# Antibody Fv mutants against a cupin

The antibody covers a patch of its target, a cupin, made of loops and neighbouring strand residues. Nonpolar side chains lie there alongside an aspartate and a pair of glutamates.

Target sequence: MSPFIHTDQIESKTLFPGFHARMVHTDGLTIAHFRIEKGCILPLHDHPHEQVSNIIEGTLELTVGEETLACTPGTVVTIPGNTPHSAVALTDCYVIDIFRPVREDYR

Starting antibody: VH: QVQLVQSGAEVKKPGASVKVSCKASGYTFLLYSMHWVRQAPGQGLEWMGRILPFGGSTKYAPRLQDRVTMTRDTSTSTVYMELSSLRSEDTAVYYCARMVQSQGFDYWGQGTTVTVSS VL: DVVMTQSPLSLPVTLGQPASISCKSSQSLVNSNGSTILHWFQQRPGQSPRRLIYKVSNRDSGVPDRFSGSGSGTDFTLKISRVEAEDVGVYYCMQTVDEVLTFGQGTRLEIK

A model of the two together, with the target as the first chain:
């Protein structure tokens, strides 16, 4: 497998209405490039994977446990495994999520 | 209007199981956690556990975790609580209750009486 | 588990007089962002519980202003400035700082 992957060559998957991802999986990580439509909601959920969300474009209102922030570009959000979280896109957003271990359910 | 409508009263023998349903309406089902709370006759409230409808993740009270199972059906906006190996001390009114962001239970079901007798 | 202790457990009150209910927790109810997550519920005879106050002092919609909540850390109080006949019931505090939610034992308010 080539170590050089351009995300434009990856087919986009719709994981939940308004949440479109292009994903790269390694042995230990999943990296998901999300395009998120304004007004769309990621319902409250958790998963065993540790997650790091990187806000690249737009404003994403993210709730992690008891804390809520309208996250702007440059915000990095660390979400420990099994921590409930939810999100609301206040604008169209571009977000890069990193999961450890690999999100096999995304393959 | 937010409504939580529970299934009807149940009479069970010791050792049996009971499955109580809670149908939600009037709000976006996936955005709120659903909890179960019970109350034995003349006693206080006891939290049993909760389910996150998106994904189905559960957390149970340690005293009950070996006997309780919570599930949901997102197509009908319904949560289920099943309690197995019933004992007389499980005789209680069972409530479902909704919560957002740990603000406590803003809506409660009408309650389901479960009677366990030999 | 966080232990929630209410006092008194039985509270007879004359109509029109104030009432006060104490709730103490075995550990701080302040979470990592500084919020205190202690709630109060009322259960009238024969009814489901109803939320009165969330996060210490925020009255729920439709709750009369004669109900107020206060406190910090581990010590909390629910006050009714003038008790009315409709206030008869059992009052519970509950914490949601822990993953395992716990209630106080309940305080039965009665008109004497």
């Amino acid at each position: 497998m080539s170590p050089f992957i351009h995300t434009d060559q990856i087919e986009s998957k719709t994981l939940f209405p308004g949440f479109h991802a292009r994903m790269v999986h390694t042995d230990g990580l999943t990296i998901a490039h999300f395009r998120i439509e304004k007004g769309c909601i990621l319902p409250l959920h958790d998963h065993p994977h540790e997650q790091v969300s990187n806000i690249i474009e737009g404003t994403l209102e993210l709730t992690v446990g008891e804390e809520t922030l309208a996250c702007t570009p440059g915000t990095v959000v660390t979400i420990p495994g099994n921590t409930p979280h939810s999100a609301v896109a206040l604008t169209d957003c571009y977000v890069i999520d990193i999961f450890r271990p690999v999100r096999e359910d995304y393959r | 209007q937010v409504q939580l409508v529970q299934s009807g009263a149940e009479v069970k023998k010791p050792g049996a199981s009971v499955k109580v349903s809670c149908k939600a309406s009037g709000y976006t089902f996936l955005l709120y956690s659903m909890h179960w709370v019970r109350q034995a006759p003349g006693q206080g409230l006891e939290w049993m556990g909760r389910i996150l409808p998106f994904g189905g993740s559960t957390k149970y009270a340690p005293r009950l975790q070996d006997r309780v199972t919570m599930t949901r059906d997102t197509s009908t906006s319904t949560v289920y609580m099943e309690l197995s190996s019933l004992r007389s001390e499980d005789t209680a009114v069972y409530y479902c209750a909704r919560m957002v962001q740990s603000q406590g239970f803003d809506y409660w079901g009408q309650g389901t009486t479960v009677t366990v007798s030999s | 588990d966080v232990v929630m202790t209410q006092s008194p457990l039985s509270l007879p009150v004359t109509l029109g007089q104030p009432a006060s209910i104490s709730c103490k927790s075995s550990q701080s109810l302040v979470n990592s962002n500084g919020s205190t997550i202690l709630h109060w519920f009322q259960q009238r005879p024969g009814q489901s519980p109803r939320r009165l106050i969330y996060k210490v002092s925020n009255r729920d919609s439709g709750v009369p202003d004669r109900f107020s909540g206060s406190g910090s850390g581990t010590d909390f109080t629910l006050k009714i400035s003038r008790v009315e006949a409709e206030d008869v019931g059992v009052y519970y505090c509950m914490q949601t700082v822990d993953e395992v939610l716990t209630f106080g034992q309940g305080t039965r308010l009665e008109i004497k």

Numbering is sequential along each chain. Heavy-chain CDR-H1 and CDR-H2 cover target F16, I41 through D46, and P84, while CDR-H3 and light-chain CDR-L1 meet target T63, E66 and E67. Every structure and binding effect here is a computed estimate, and none has been measured. Each mutant is compared with the parent, the best design so far.

(1) Heavy-chain M99, in CDR-H3, has no stable contact with the target. Claim: the M99K mutant and the parent bind about equally. True or false? False; the mutant is predicted to bind far better and becomes the parent. The lysine forms a salt bridge with target E66, and this charge pairing probably drives the gain, although other contacts shift too.

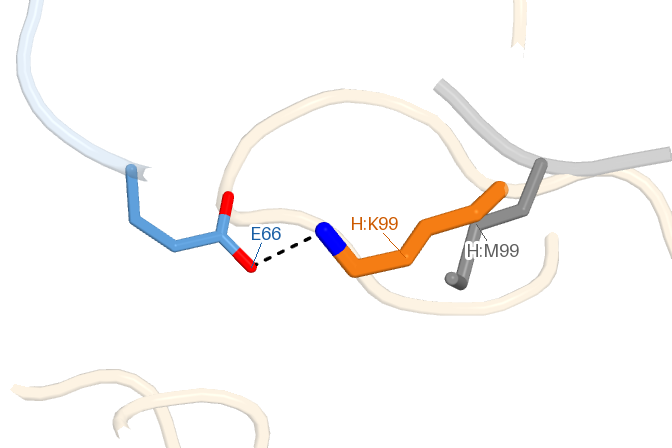
Heavy-chain M99K is shown with the old side chain in gray, the new one in orange and target E66 in blue. Dashes in these pictures mark polar contacts in a single prediction; some don't hold up in repeat predictions, and the text doesn't count them.

(2) Light-chain E99, in CDR-L3, only grazes target N82. Can you tell whether E99R damages the interface? No damage is predicted; binding holds and the parent stays. Arginine also just brushes N82, so charge probably matters little here.

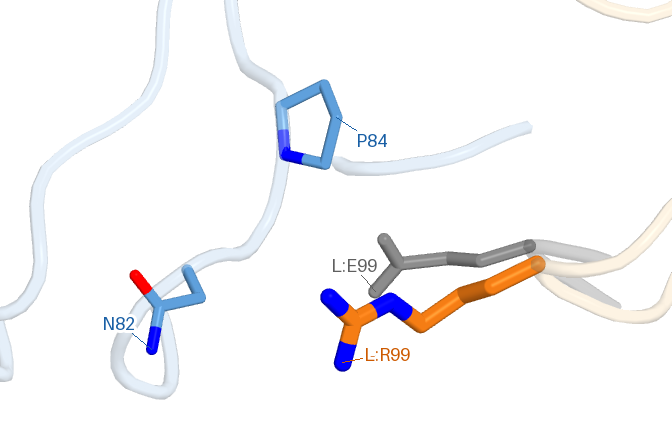
Light-chain E99R is shown with target N82 and P84.

(3) Light-chain N31, in CDR-L1, hydrogen-bonds to the backbone of target E66 and rests against E67. If we make N31L, do we lose affinity? No, we are predicted to gain it, and the replacement is kept. Leucine lies against both glutamates, and packing along their carbon segments may outweigh the lost bond.

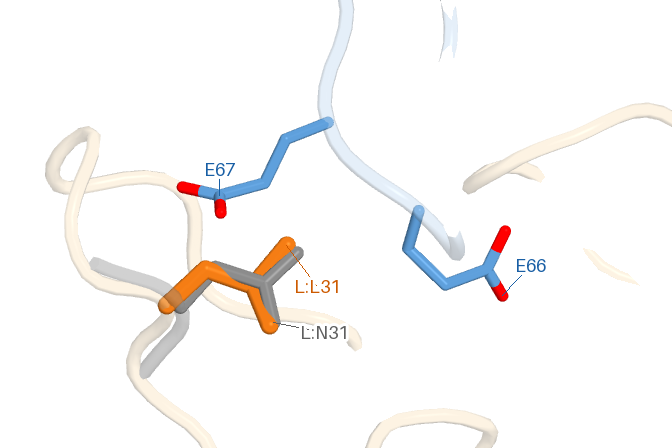
Light-chain N31L is shown with target E66 and E67.

(4) Heavy-chain F54, in CDR-H2, sits against target F16, L42, P43 and H45. What does F54D do to affinity? Nothing meaningful is predicted, so the parent stays. Aspartate still touches target P43 and H45, and its backbone bonds to that of L44. Heavy-chain R50 loses its salt bridge to target D46, but heavy-chain L30 and P53 gain contacts with target L44, which may help compensate.

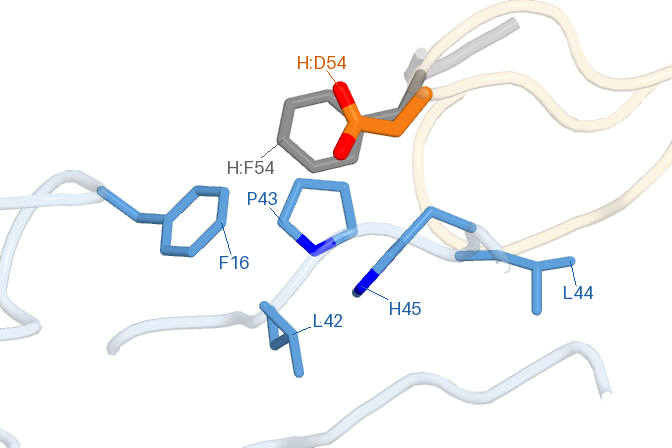
Heavy-chain F54D is shown with target F16 and L42 through H45.

(5) Light-chain N33, in CDR-L1, touches target E67 and hydrogen-bonds to it through its own backbone. Claim: the N33D mutant and the parent bind about equally. True or false? True, by prediction, and the parent is unchanged. Aspartate keeps both contacts but puts a negative charge near E67. New hydrogen bonds from heavy-chain Q101 to target T68 and the E66 backbone may offset the repulsion.

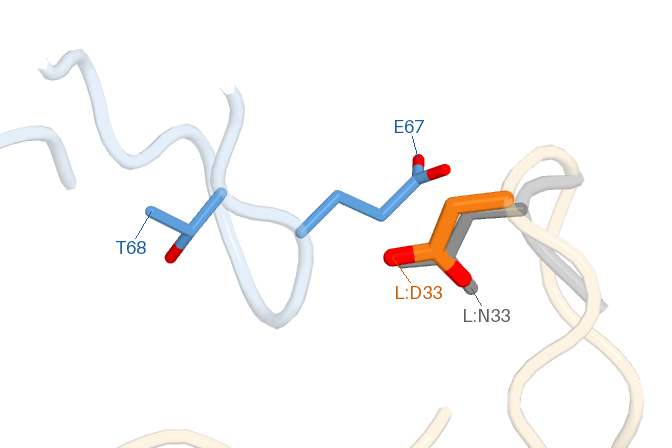
Light-chain N33D is shown with target E67 and T68.

(6) Heavy-chain S102, in CDR-H3, leans on target E66 and bonds to it through its own backbone. Would you say S102G damages the interface? No, it is predicted to benefit binding, and this mutant becomes the parent. Glycine keeps the hydrogen bond and gives up the packing. Having no side chain may let the loop settle more comfortably around E66.

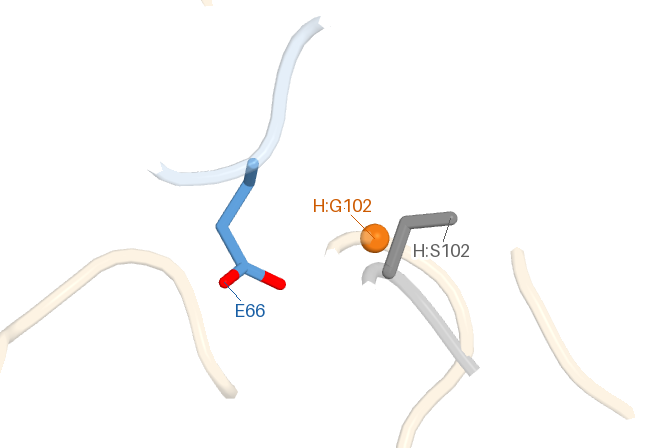
Heavy-chain S102G is shown with target E66.

(7) Heavy-chain L52, in CDR-H2, nestles among target L44, H45, D46 and P84. If we make L52K, do we lose affinity? Yes, predicted affinity falls sharply, and leucine stays. The mutant cannot be placed reliably on the target, so its contacts are unknown. Burying a charge in this partly nonpolar spot is a plausible cause.

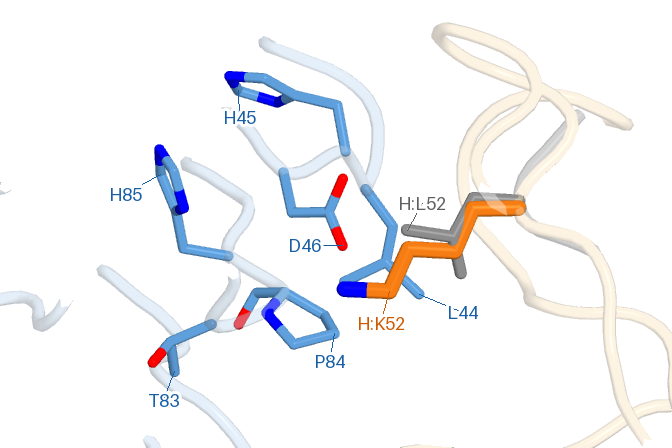
Heavy-chain L52K is laid onto the parent's pose, with target L44 through D46 and T83 through H85.

(8) Heavy-chain S33, in CDR-H1, scarcely reaches target L44. What does S33T do to affinity? It lowers the computed affinity, so serine remains. Threonine does pack against L44, and the contacts leave the loss unexplained; perhaps its extra methyl group crowds the site.

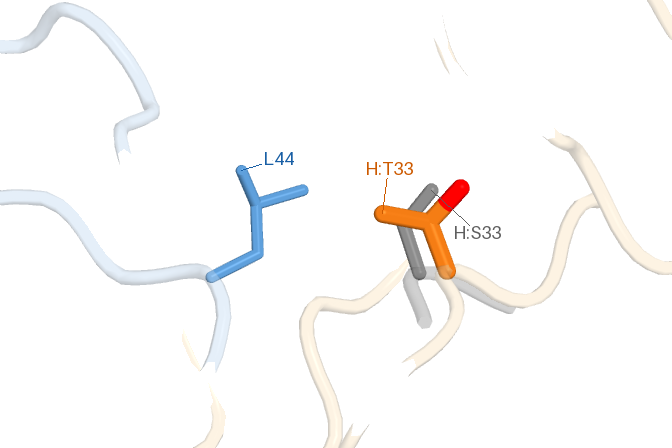
Heavy-chain S33T is shown with target L44.

(9) Heavy-chain R50, in CDR-H2, forms a salt bridge with target D46. Claim: the R50G mutant and the parent bind about equally. True or false? False; the mutant is expected to bind worse and is set aside. Glycine makes no lasting contact with the target, and the missing charge pair probably accounts for the decline.

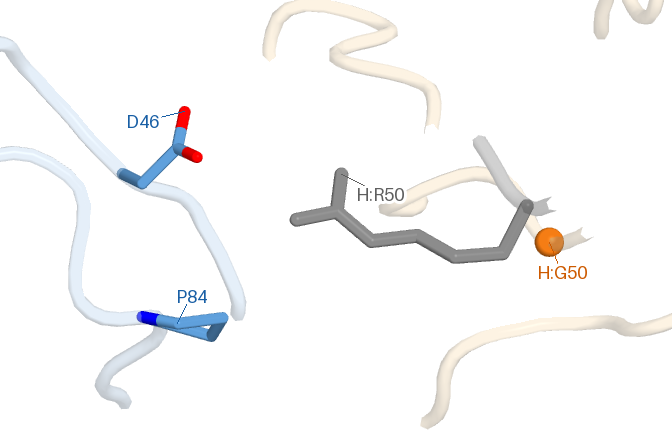
Heavy-chain R50G is shown with target D46 and P84.

(10) Heavy-chain G102, in CDR-H3, offers target E66 a backbone hydrogen bond. Can you tell whether G102Y damages the interface? Yes, predicted binding suffers greatly, and glycine stays. Tyrosine keeps that bond, adds others to target E66 and T68, and lies against E66 and E67. However, heavy-chain Q101 loses its hold on target L44, G65 and E66, suggesting that the bulky ring dislodges its neighbour.

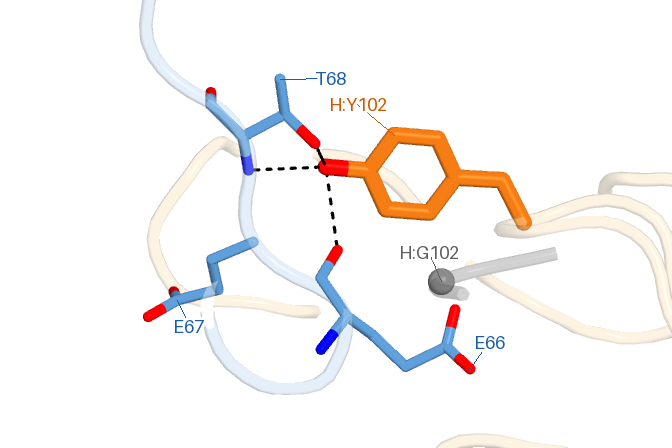
Heavy-chain G102Y is shown with target E66, E67 and T68.

(11) Heavy-chain Q101, in CDR-H3, touches target L44 and T63 and hydrogen-bonds to E66 and the G65 backbone. If we make Q101I, do we lose affinity? Yes, modelled affinity falls, and the parent stands. Isoleucine contacts target T63 and E66, but its side chain cannot form hydrogen bonds, which likely explains the loss.

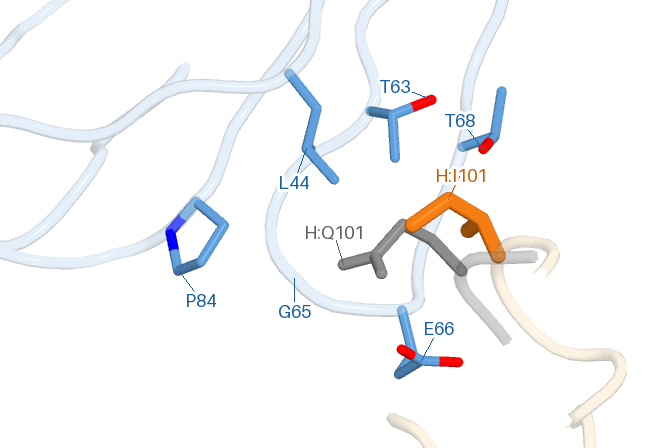
Heavy-chain Q101I is shown with target L44, T63, G65, E66, T68 and P84.

(12) Heavy-chain F54, in CDR-H2, now rests on target F16, P43 and H45. What does F54V do to affinity? It is predicted to lower it, so phenylalanine stays. Valine keeps P43 and H45 but misses F16, and heavy-chain R50 loses its salt bridge. Aspartate causes similar shifts in an earlier parent at no predicted cost, so these losses alone do not explain the result.

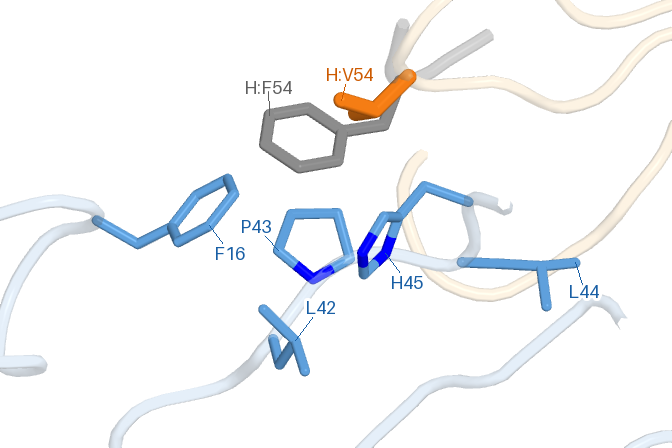
Heavy-chain F54V is shown with target F16 and L42 through H45.

(13) Light-chain L31, in CDR-L1, lies against target E66 and E67. Claim: the L31H mutant and the parent bind about equally. True or false? False; the mutant is predicted to bind worse and is dropped. Histidine touches and hydrogen-bonds to E67 but leaves E66, while light-chain S32 and N33 each lose a bond to target E67. As with asparagine, a polar group seems less useful here than leucine's packing.

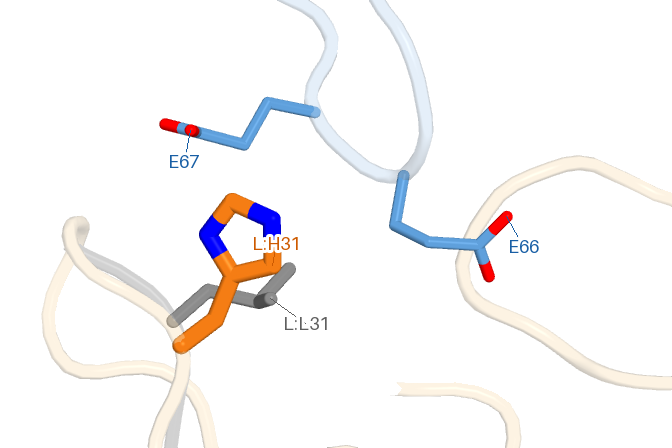
Light-chain L31H is shown with target E66 and E67.

(14) Heavy-chain S57, in CDR-H2, hydrogen-bonds to target D46. Would you say S57H damages the interface? Yes, binding is expected to suffer, and serine stays. Histidine also bonds to D46, but heavy-chain R50 loses its salt bridge there. The larger ring may leave too little room for both partners.

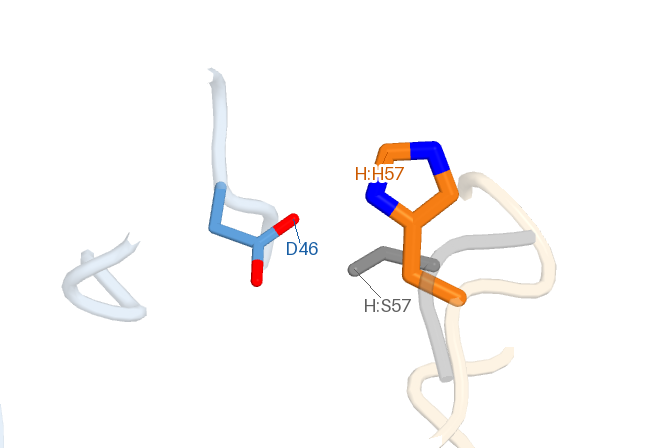
Heavy-chain S57H is shown with target D46.

(15) Light-chain E99, in CDR-L3, now skims target N82 and P84. If we make E99F, do we lose affinity? No, predicted affinity is about the same, and the parent is retained. Phenylalanine finds no consistent contact, which fits a position at the rim of the interface.

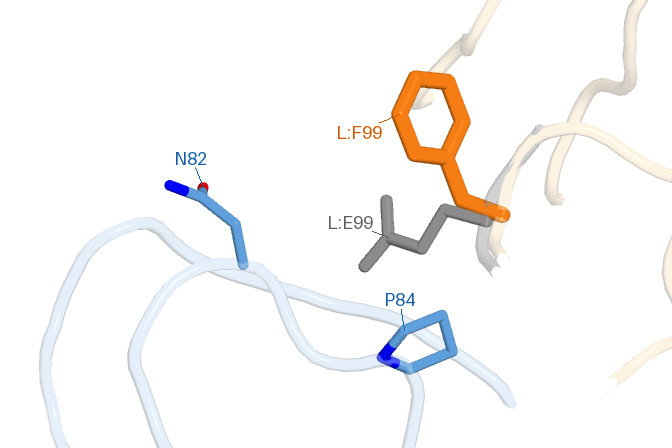
Light-chain E99F is shown with target N82 and P84.

The best design carries heavy-chain M99K + heavy-chain S102G + light-chain N31L. It is predicted to bind far better than the start, with a confidently modelled interface.

Final antibody: VH: QVQLVQSGAEVKKPGASVKVSCKASGYTFLLYSMHWVRQAPGQGLEWMGRILPFGGSTKYAPRLQDRVTMTRDTSTSTVYMELSSLRSEDTAVYYCARKVQGQGFDYWGQGTTVTVSS VL: DVVMTQSPLSLPVTLGQPASISCKSSQSLVLSNGSTILHWFQQRPGQSPRRLIYKVSNRDSGVPDRFSGSGSGTDFTLKISRVEAEDVGVYYCMQTVDEVLTFGQGTRLEIK

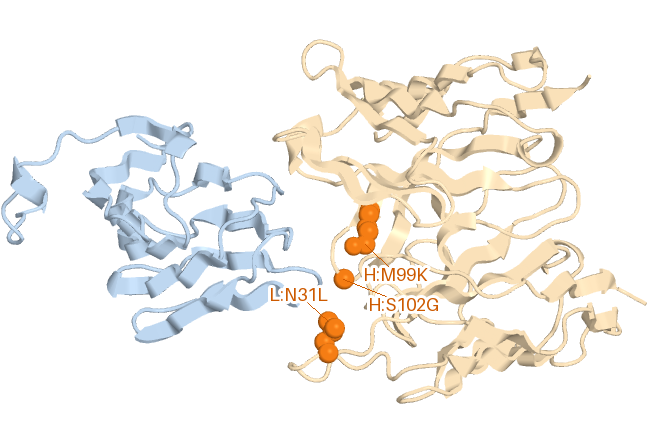
The whole final complex is shown with the target in pale blue, the antibody in pale orange and the side chains that differ from the start as orange spheres.

Against this target, the predictions favor positive partners for two acids: heavy-chain K99 for target E66, and heavy-chain R50 for target D46, with the small heavy-chain S57 alongside. Around target G65 through E67, they favor the hydrogen-bonding amide of heavy-chain Q101, glycine at heavy-chain 102, and nonpolar packing from light-chain L31. Over target F16, P43 through H45, and P84, they favor hydrophobic heavy-chain L52 and F54, though aspartate is tolerated at 54. Light-chain 99 accepts very different side chains, and light-chain 33 accepts aspartate.

The predictions argue against lysine at heavy-chain 52, valine at heavy-chain 54 and histidine at light-chain 31, and against removing the polar groups of heavy-chain R50 or Q101. They also disfavor extra bulk at heavy-chain 33, 57 and 102, even where the larger side chain adds contacts of its own.